The target was a helix-turn-helix transcriptional regulator from Mycobacteriales.

Target sequence: MQVRDGKQIRRWRMQRRYSQRELAFLVQRSQSTIHLIETGKLRQISEDLAVAIASRLDVPWADLFDAHEIEPVSAVAHGA

Starting minibinder sequence: MTFAEEIAEAFRRHVADASGDEEREFYARIYLRASEEFVKDPSKSEEEKRQFARFVEYLRRELAEVRRRLRAAQ

The predicted pose of the binder on its target:
């Protein structure tokens, strides 16, 4: 899945009063992973992580993430 | 402040700010799940895992209690 806008994830996290460290704990990832998502440096993430983040923020996942198969960039290469 | 103490304080704050027992159940459930996974993780320090094991027992009691209240309200 692709992150639509990491700044929106940051805004929701702050609205829910989670620190980056706390959100990372709740989704079983490193704090650096949450930071990279929020700053736009990590845009491609697993479906499991996207669903977990959306669930902990209590936001529909489609508001935060795009499914990989609907990506606007050409799918000529089988991306990793 | 230890990481376990930081997480426990955050849990208590969310529960204190909760609007009702459905929201308290949500927080107890997600903190319990994450704390149980922390205890199982071999890469974590044994001291922190002991602290989280105590927190797991606390969260199990909290979750059971809030679920009891939710059932009684039906």
């Amino acid at each position: 899945m692709q992150v639509r806008d990491g700044k929106q994830i940051r805004r929701w996290r702050m609205q829910r009063r989670y620190s980056q460290r706390e959100l990372a704990f709740l989704v079983q990832r490193s704090q650096s992973t949450i930071h990279l998502i929020e700053t736009g440096k990590l845009r491609q993430i697993s479906e499991d992580l996207a669903v977990a983040i959306a669930s902990r923020l209590d936001v529909p996942w489609a508001d935060l993430f795009d499914a990989h198969e609907i990506e606007p960039v050409s799918a000529v290469a089988h991306g990793a | 402040m230890t990481f376990a103490e930081e997480i426990a304080e955050a849990f208590r704050r969310h529960v204190a700010d909760a609007s009702g027992d459905e929201e308290r159940e949500f927080y107890a459930r997600i903190y319990l799940r994450a704390s149980e996974e922390f205890v199982k993780d071999p890469s974590k320090s044994e001291e922190e895992k002991r602290q989280f094991a105590r927190f797991v027992e606390y969260l199990r009691r909290e979750l059971a209690e809030v679920r009891r209240r939710l059932r009684a309200a039906q």

Every structure and binding outcome described here was predicted by computation, and none was measured.

The first step, F38R in helix 2 of the binder, was predicted to disfavor binding strongly. In the starting design, F38 had rested against target F25, whereas the arginine variant could not be placed on the target with confidence. A charged side chain was probably a poor partner for that nonpolar ring. The starting design remained the running best.

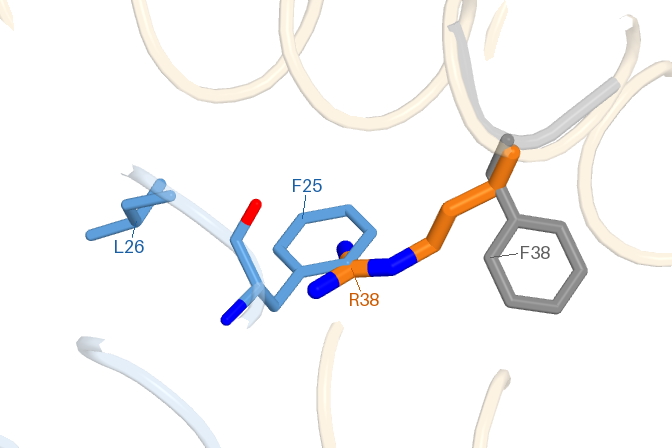
F38R near target F25 and L26, with the variant overlaid on the earlier pose, the old side chain in gray, the new one in orange and target residues in blue. Each close-up shows one of several predicted models, with close polar atoms joined by dashes; the text goes by what most predictions agree on, which may be fewer bonds.

The I7M variant, altered in helix 1, outperformed the running best in predicted binding. Methionine lay against target E22 and F25 as isoleucine had, and binder Y31 gained a contact with F25. The flexible, unbranched chain may have let the neighboring side chains settle more closely around the ring. I7M was carried forward.

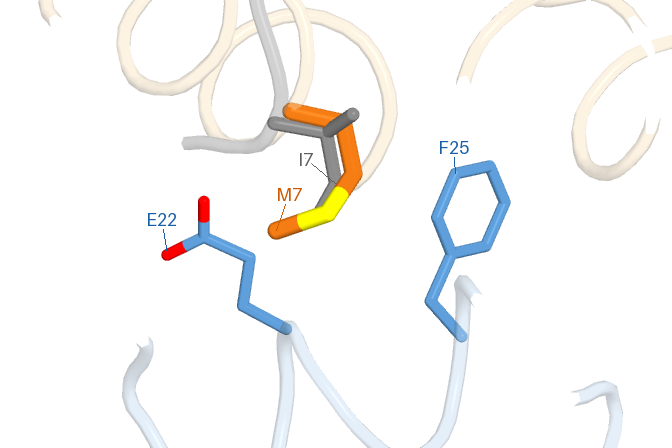
I7M beside target E22 and F25.

The computed consequence of A10H, also in helix 1, was weakened binding. Both alanine and histidine touched target E22, so the contacts did not explain the decline. A rigid ring may have been awkward to accommodate there.

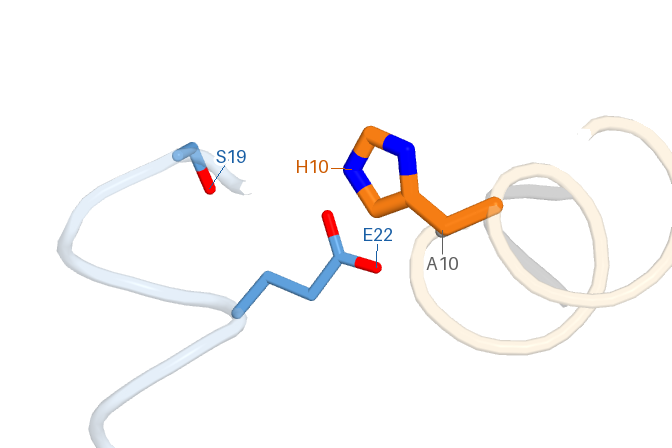
A10H with target S19 and E22.

Given D17V in helix 1, the variant was expected to roughly equal the running best in binding the target. Aspartate had only grazed target R17, and valine made no lasting contact. The opposite charges apparently contributed little, and the swap was not kept.

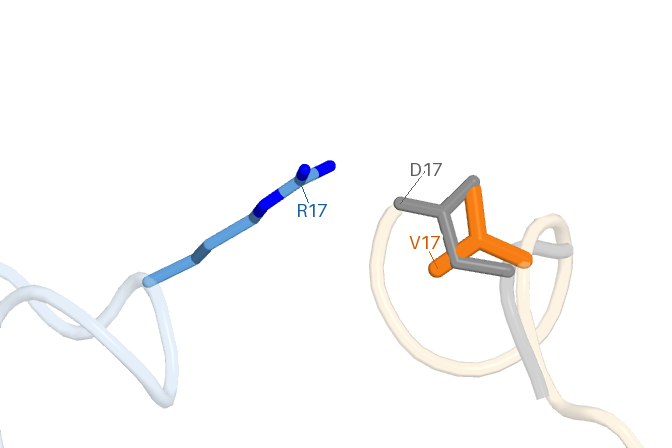
D17V near target R17.

Owing to E23R in helix 2, the modelled complex strengthened. Glutamate had had no stable partner on the target, while arginine formed a salt bridge with target D58. Reversing the charge on a long side chain plausibly extended the interface to this acidic loop residue. The running best now carried I7M+E23R.

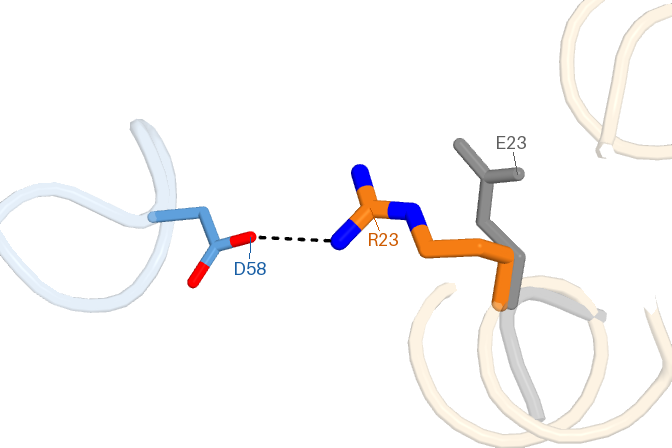
E23R and target D58.

H14Y, within the binding face of helix 1, strongly disfavored binding in the prediction. Histidine had nestled against target R17 and Y18 and hydrogen-bonded to target E22. Tyrosine retained the Y18 contact and the bond to E22, but met R17 through a backbone hydrogen bond instead. These contacts gave no clear reason for so large a loss, although the bigger ring may have fitted less well.

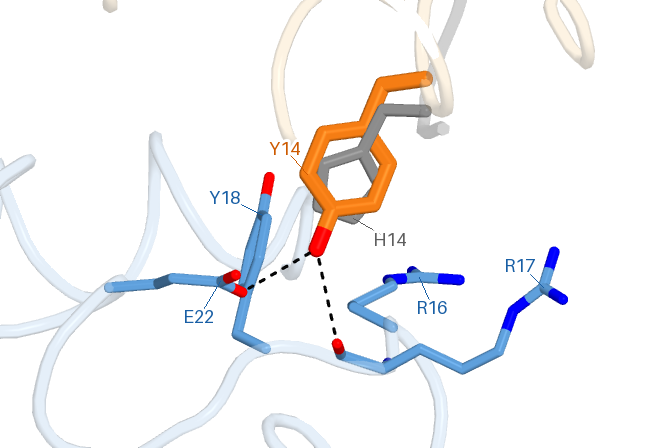
H14Y among target R16, R17, Y18 and E22.

The Y27L variant's predicted binding underperformed the running best. At this helix 2 position, both side chains only brushed target Y18, but with leucine the salt bridge from binder R23 to target D58 disappeared. The aromatic ring may therefore have helped indirectly, by supporting the arginine one helical turn away.

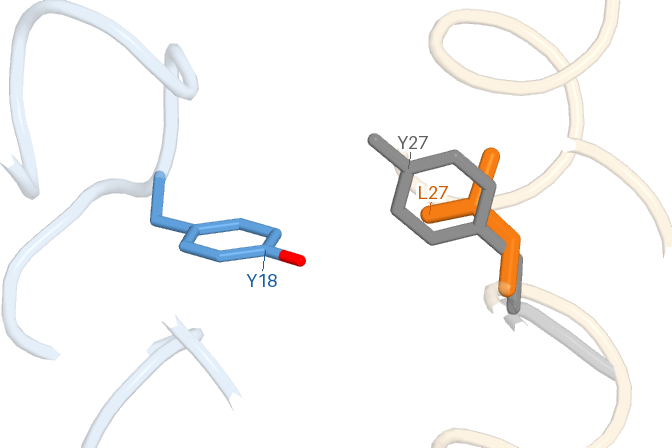
Y27L next to target Y18.

The consequence of E37A in helix 2 was essentially preserved binding in the model. Alanine still lay against target Q28, suggesting that this contact needed neither the length nor the charge of glutamate. The running best kept E37.

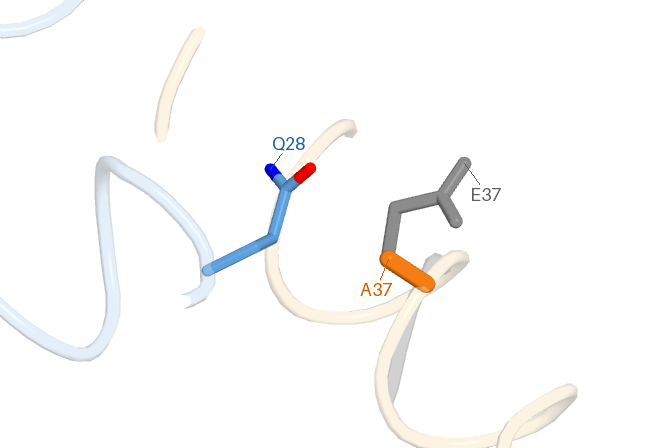
E37A beside target Q28.

Given A10K, the variant was expected to bind about as well as the running best. Lysine maintained the contact with target E22, while binder R13 lost its salt bridge to that residue. The new positive charge may have competed with R13 for the same acid, leaving no net benefit. Alanine was retained.

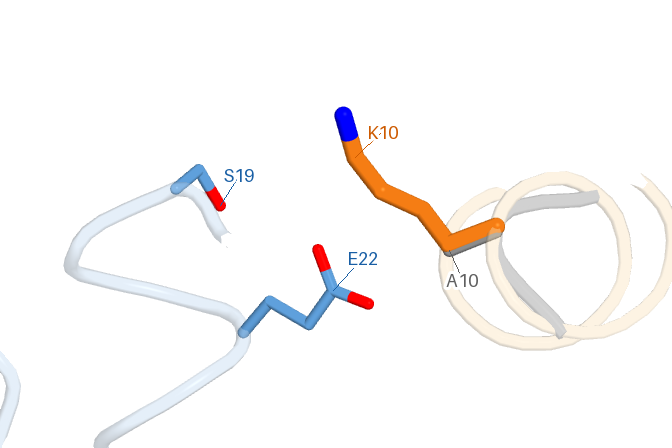
A10K with target S19 and E22.

With R33E in helix 2, the complex was predicted to stay about as stable as before. Arginine had placed a positive charge close to target R56, and glutamate turned that pairing into a salt bridge. The more favorable chemistry brought no clear gain, perhaps because water competes well for exposed charges, and the swap was left behind.

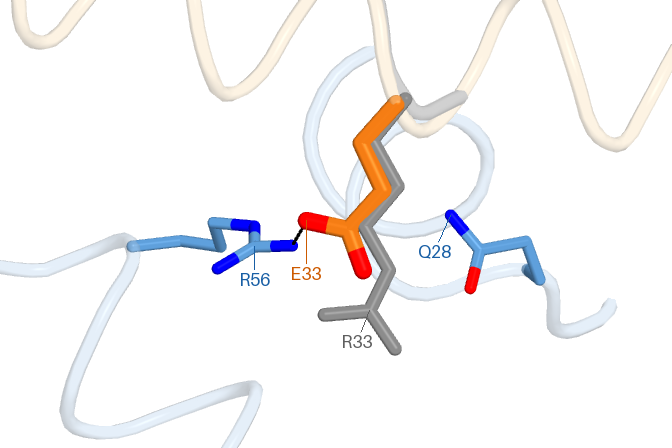
R33E near target Q28 and R56.

M7Y within the binding region was computed to disfavor binding heavily. Like methionine, tyrosine touched target E22 and F25. It also hydrogen-bonded to the backbone of target R21, and the backbone of binder A34 gained a hydrogen bond to target Q28. However, binder F3 lost its contact with target R21, and binder F38 came away from target F25. The bulky ring seemed to disrupt packing that was worth more than the added bonds.

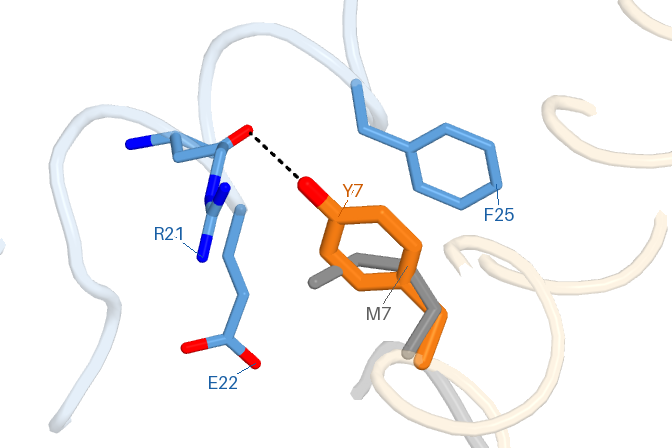
M7Y among target R21, E22 and F25.

The R33L variant paralleled the running best in predicted binding. Leucine removed the like charge beside target R56 and made only glancing contact with it and with target Q28. Together with R33E, this step suggested that charge at binder position 33 mattered little. Arginine stayed.

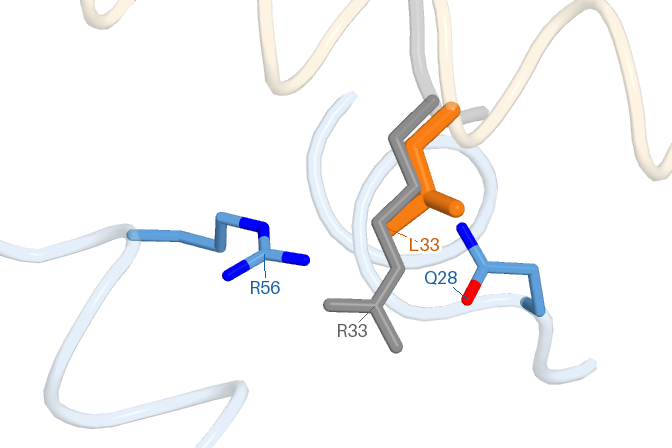
R33L near target Q28 and R56.

The modelled consequence of I30Y in helix 2 was largely unchanged binding. Isoleucine had leaned on both target L26 and R56, whereas tyrosine engaged only R56. An aromatic ring can pair well with arginine, which may have offset the lost nonpolar contact. The swap was not adopted.

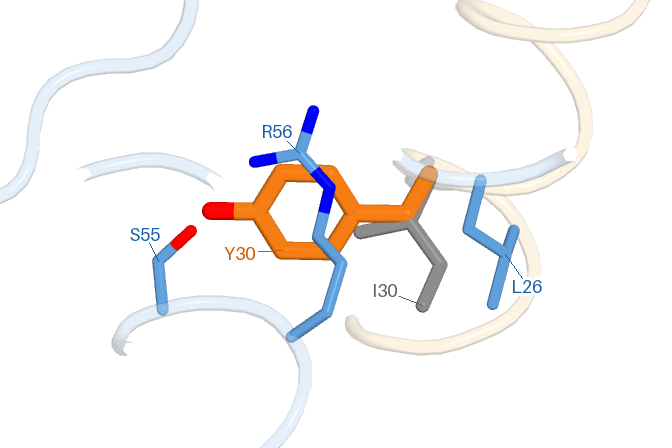
I30Y with target L26, S55 and R56, the earlier binder overlaid on the new pose.

Given M7R, the variant was expected to fall far short of the running best in binding the target. Arginine still reached target F25 but gave up methionine's contact with target E22, and the salt bridge from binder R13 to E22 was lost as well. Even with an acid nearby, a charge appeared unwelcome in the nonpolar cluster around F25.

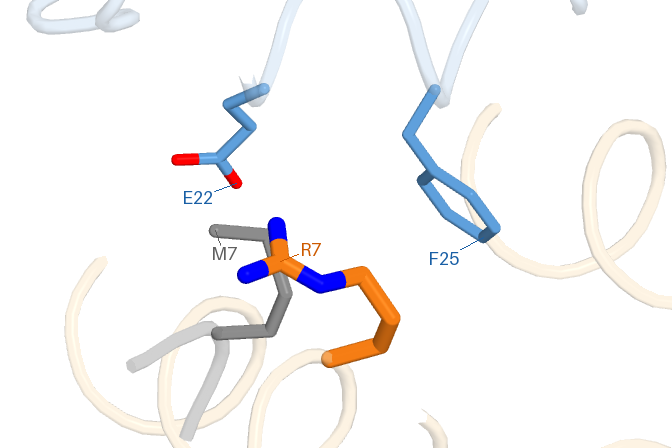
M7R beside target E22 and F25.

Owing to F26H in helix 2, the predicted complex weakened. Binder F26 had lain against target R56, but histidine found no consistent contact. The smaller, more polar ring was presumably a poorer surface for the arginine to rest on.

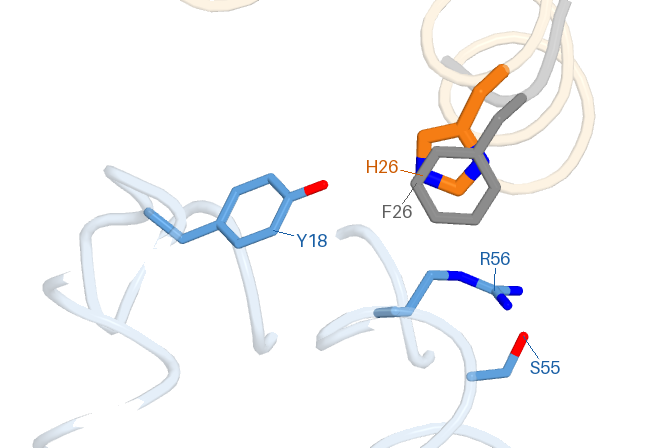
F26H near target Y18, S55 and R56.

Y27F had a roughly neutral influence on computed binding. Phenylalanine sat more fully against target Y18, which tyrosine had only skimmed. Set beside Y27L, this step implied that the ring was useful and its hydroxyl dispensable. The running best kept tyrosine.

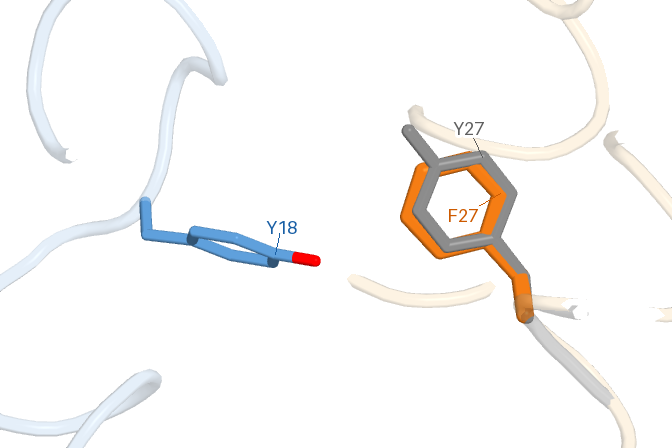
Y27F next to target Y18.

The F38I variant's predicted binding was about level with the running best. Isoleucine took over phenylalanine's contact with target F25. In light of F38R, the position seemed to need a nonpolar side chain, though not necessarily an aromatic one. F38 was retained.

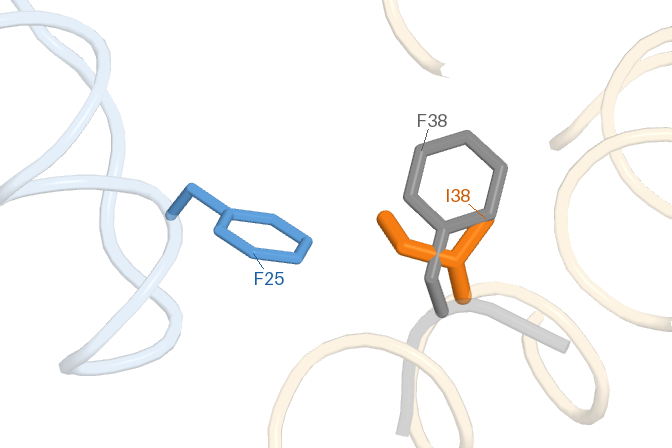
F38I beside target F25.

The expected consequence of M7V was weakened binding. Valine held on to target F25 but no longer reached target E22, and binder Y31 lost the F25 contact it had gained with methionine. Valine and isoleucine both branch close to the backbone, and both fared worse than methionine, pointing to a benefit from reach and flexibility.

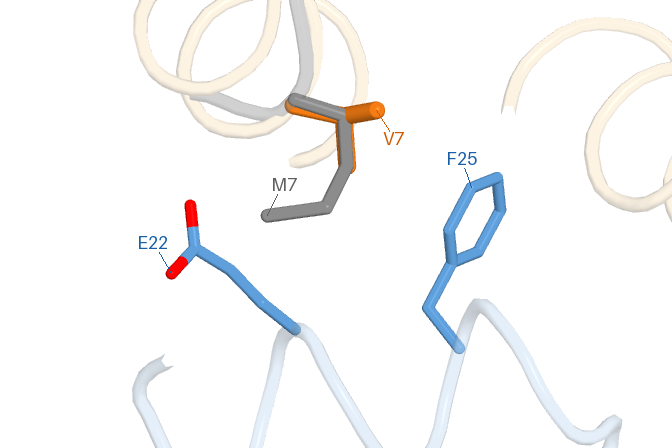
M7V with target E22 and F25.

Given F52L in helix 3, the variant was predicted to bind far less well than the running best. Phenylalanine had reached target F25, while leucine made no persistent contact with the target. The binder also shifted its position, and its Y31 parted from F25. The larger ring probably completed the cluster that held the binder in place.

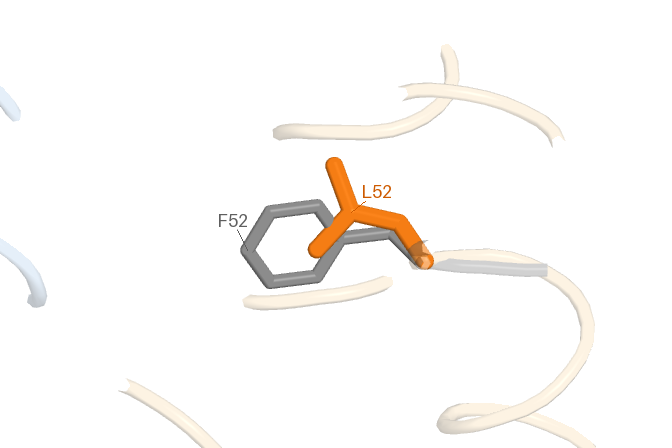
F52L, with the earlier binder overlaid on the new pose and no target residue close enough to be drawn.

The best design overall carried I7M+E23R and was predicted to bind far better than the starting design.

Final sequence: MTFAEEMAEAFRRHVADASGDERREFYARIYLRASEEFVKDPSKSEEEKRQFARFVEYLRRELAEVRRRLRAAQ

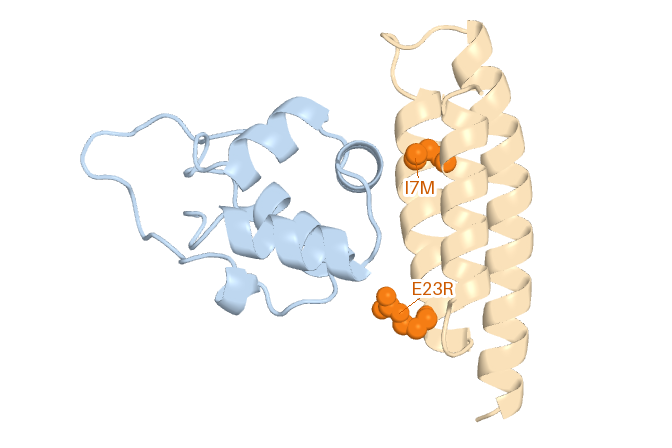
The whole final complex, with the target in pale blue, the binder in pale orange and the side chains changed by I7M+E23R as orange spheres.

Above all, the predictions favored a nonpolar cluster around target F25, built from binder F3, M7, Y31, A34, F38 and F52. Position 7 did best with flexible methionine, position 38 accepted phenylalanine or isoleucine, and position 52 strongly preferred phenylalanine to leucine. Beside this cluster, they favored histidine at binder position 14, hydrogen-bonded to target E22, along with arginine at 23 for target D58, phenylalanine at 26 for target R56, and an aromatic ring at 27 near target Y18.

Binder positions 17, 30, 33 and 37 tolerated the swaps tried without clear gain, and position 10 accepted lysine but fared worse with histidine. The predictions weighed most heavily against arginine at 7 or 38, tyrosine at 7 or 14, and leucine at 52. They favored keeping the close fit around target F25 over adding hydrogen bonds at its expense.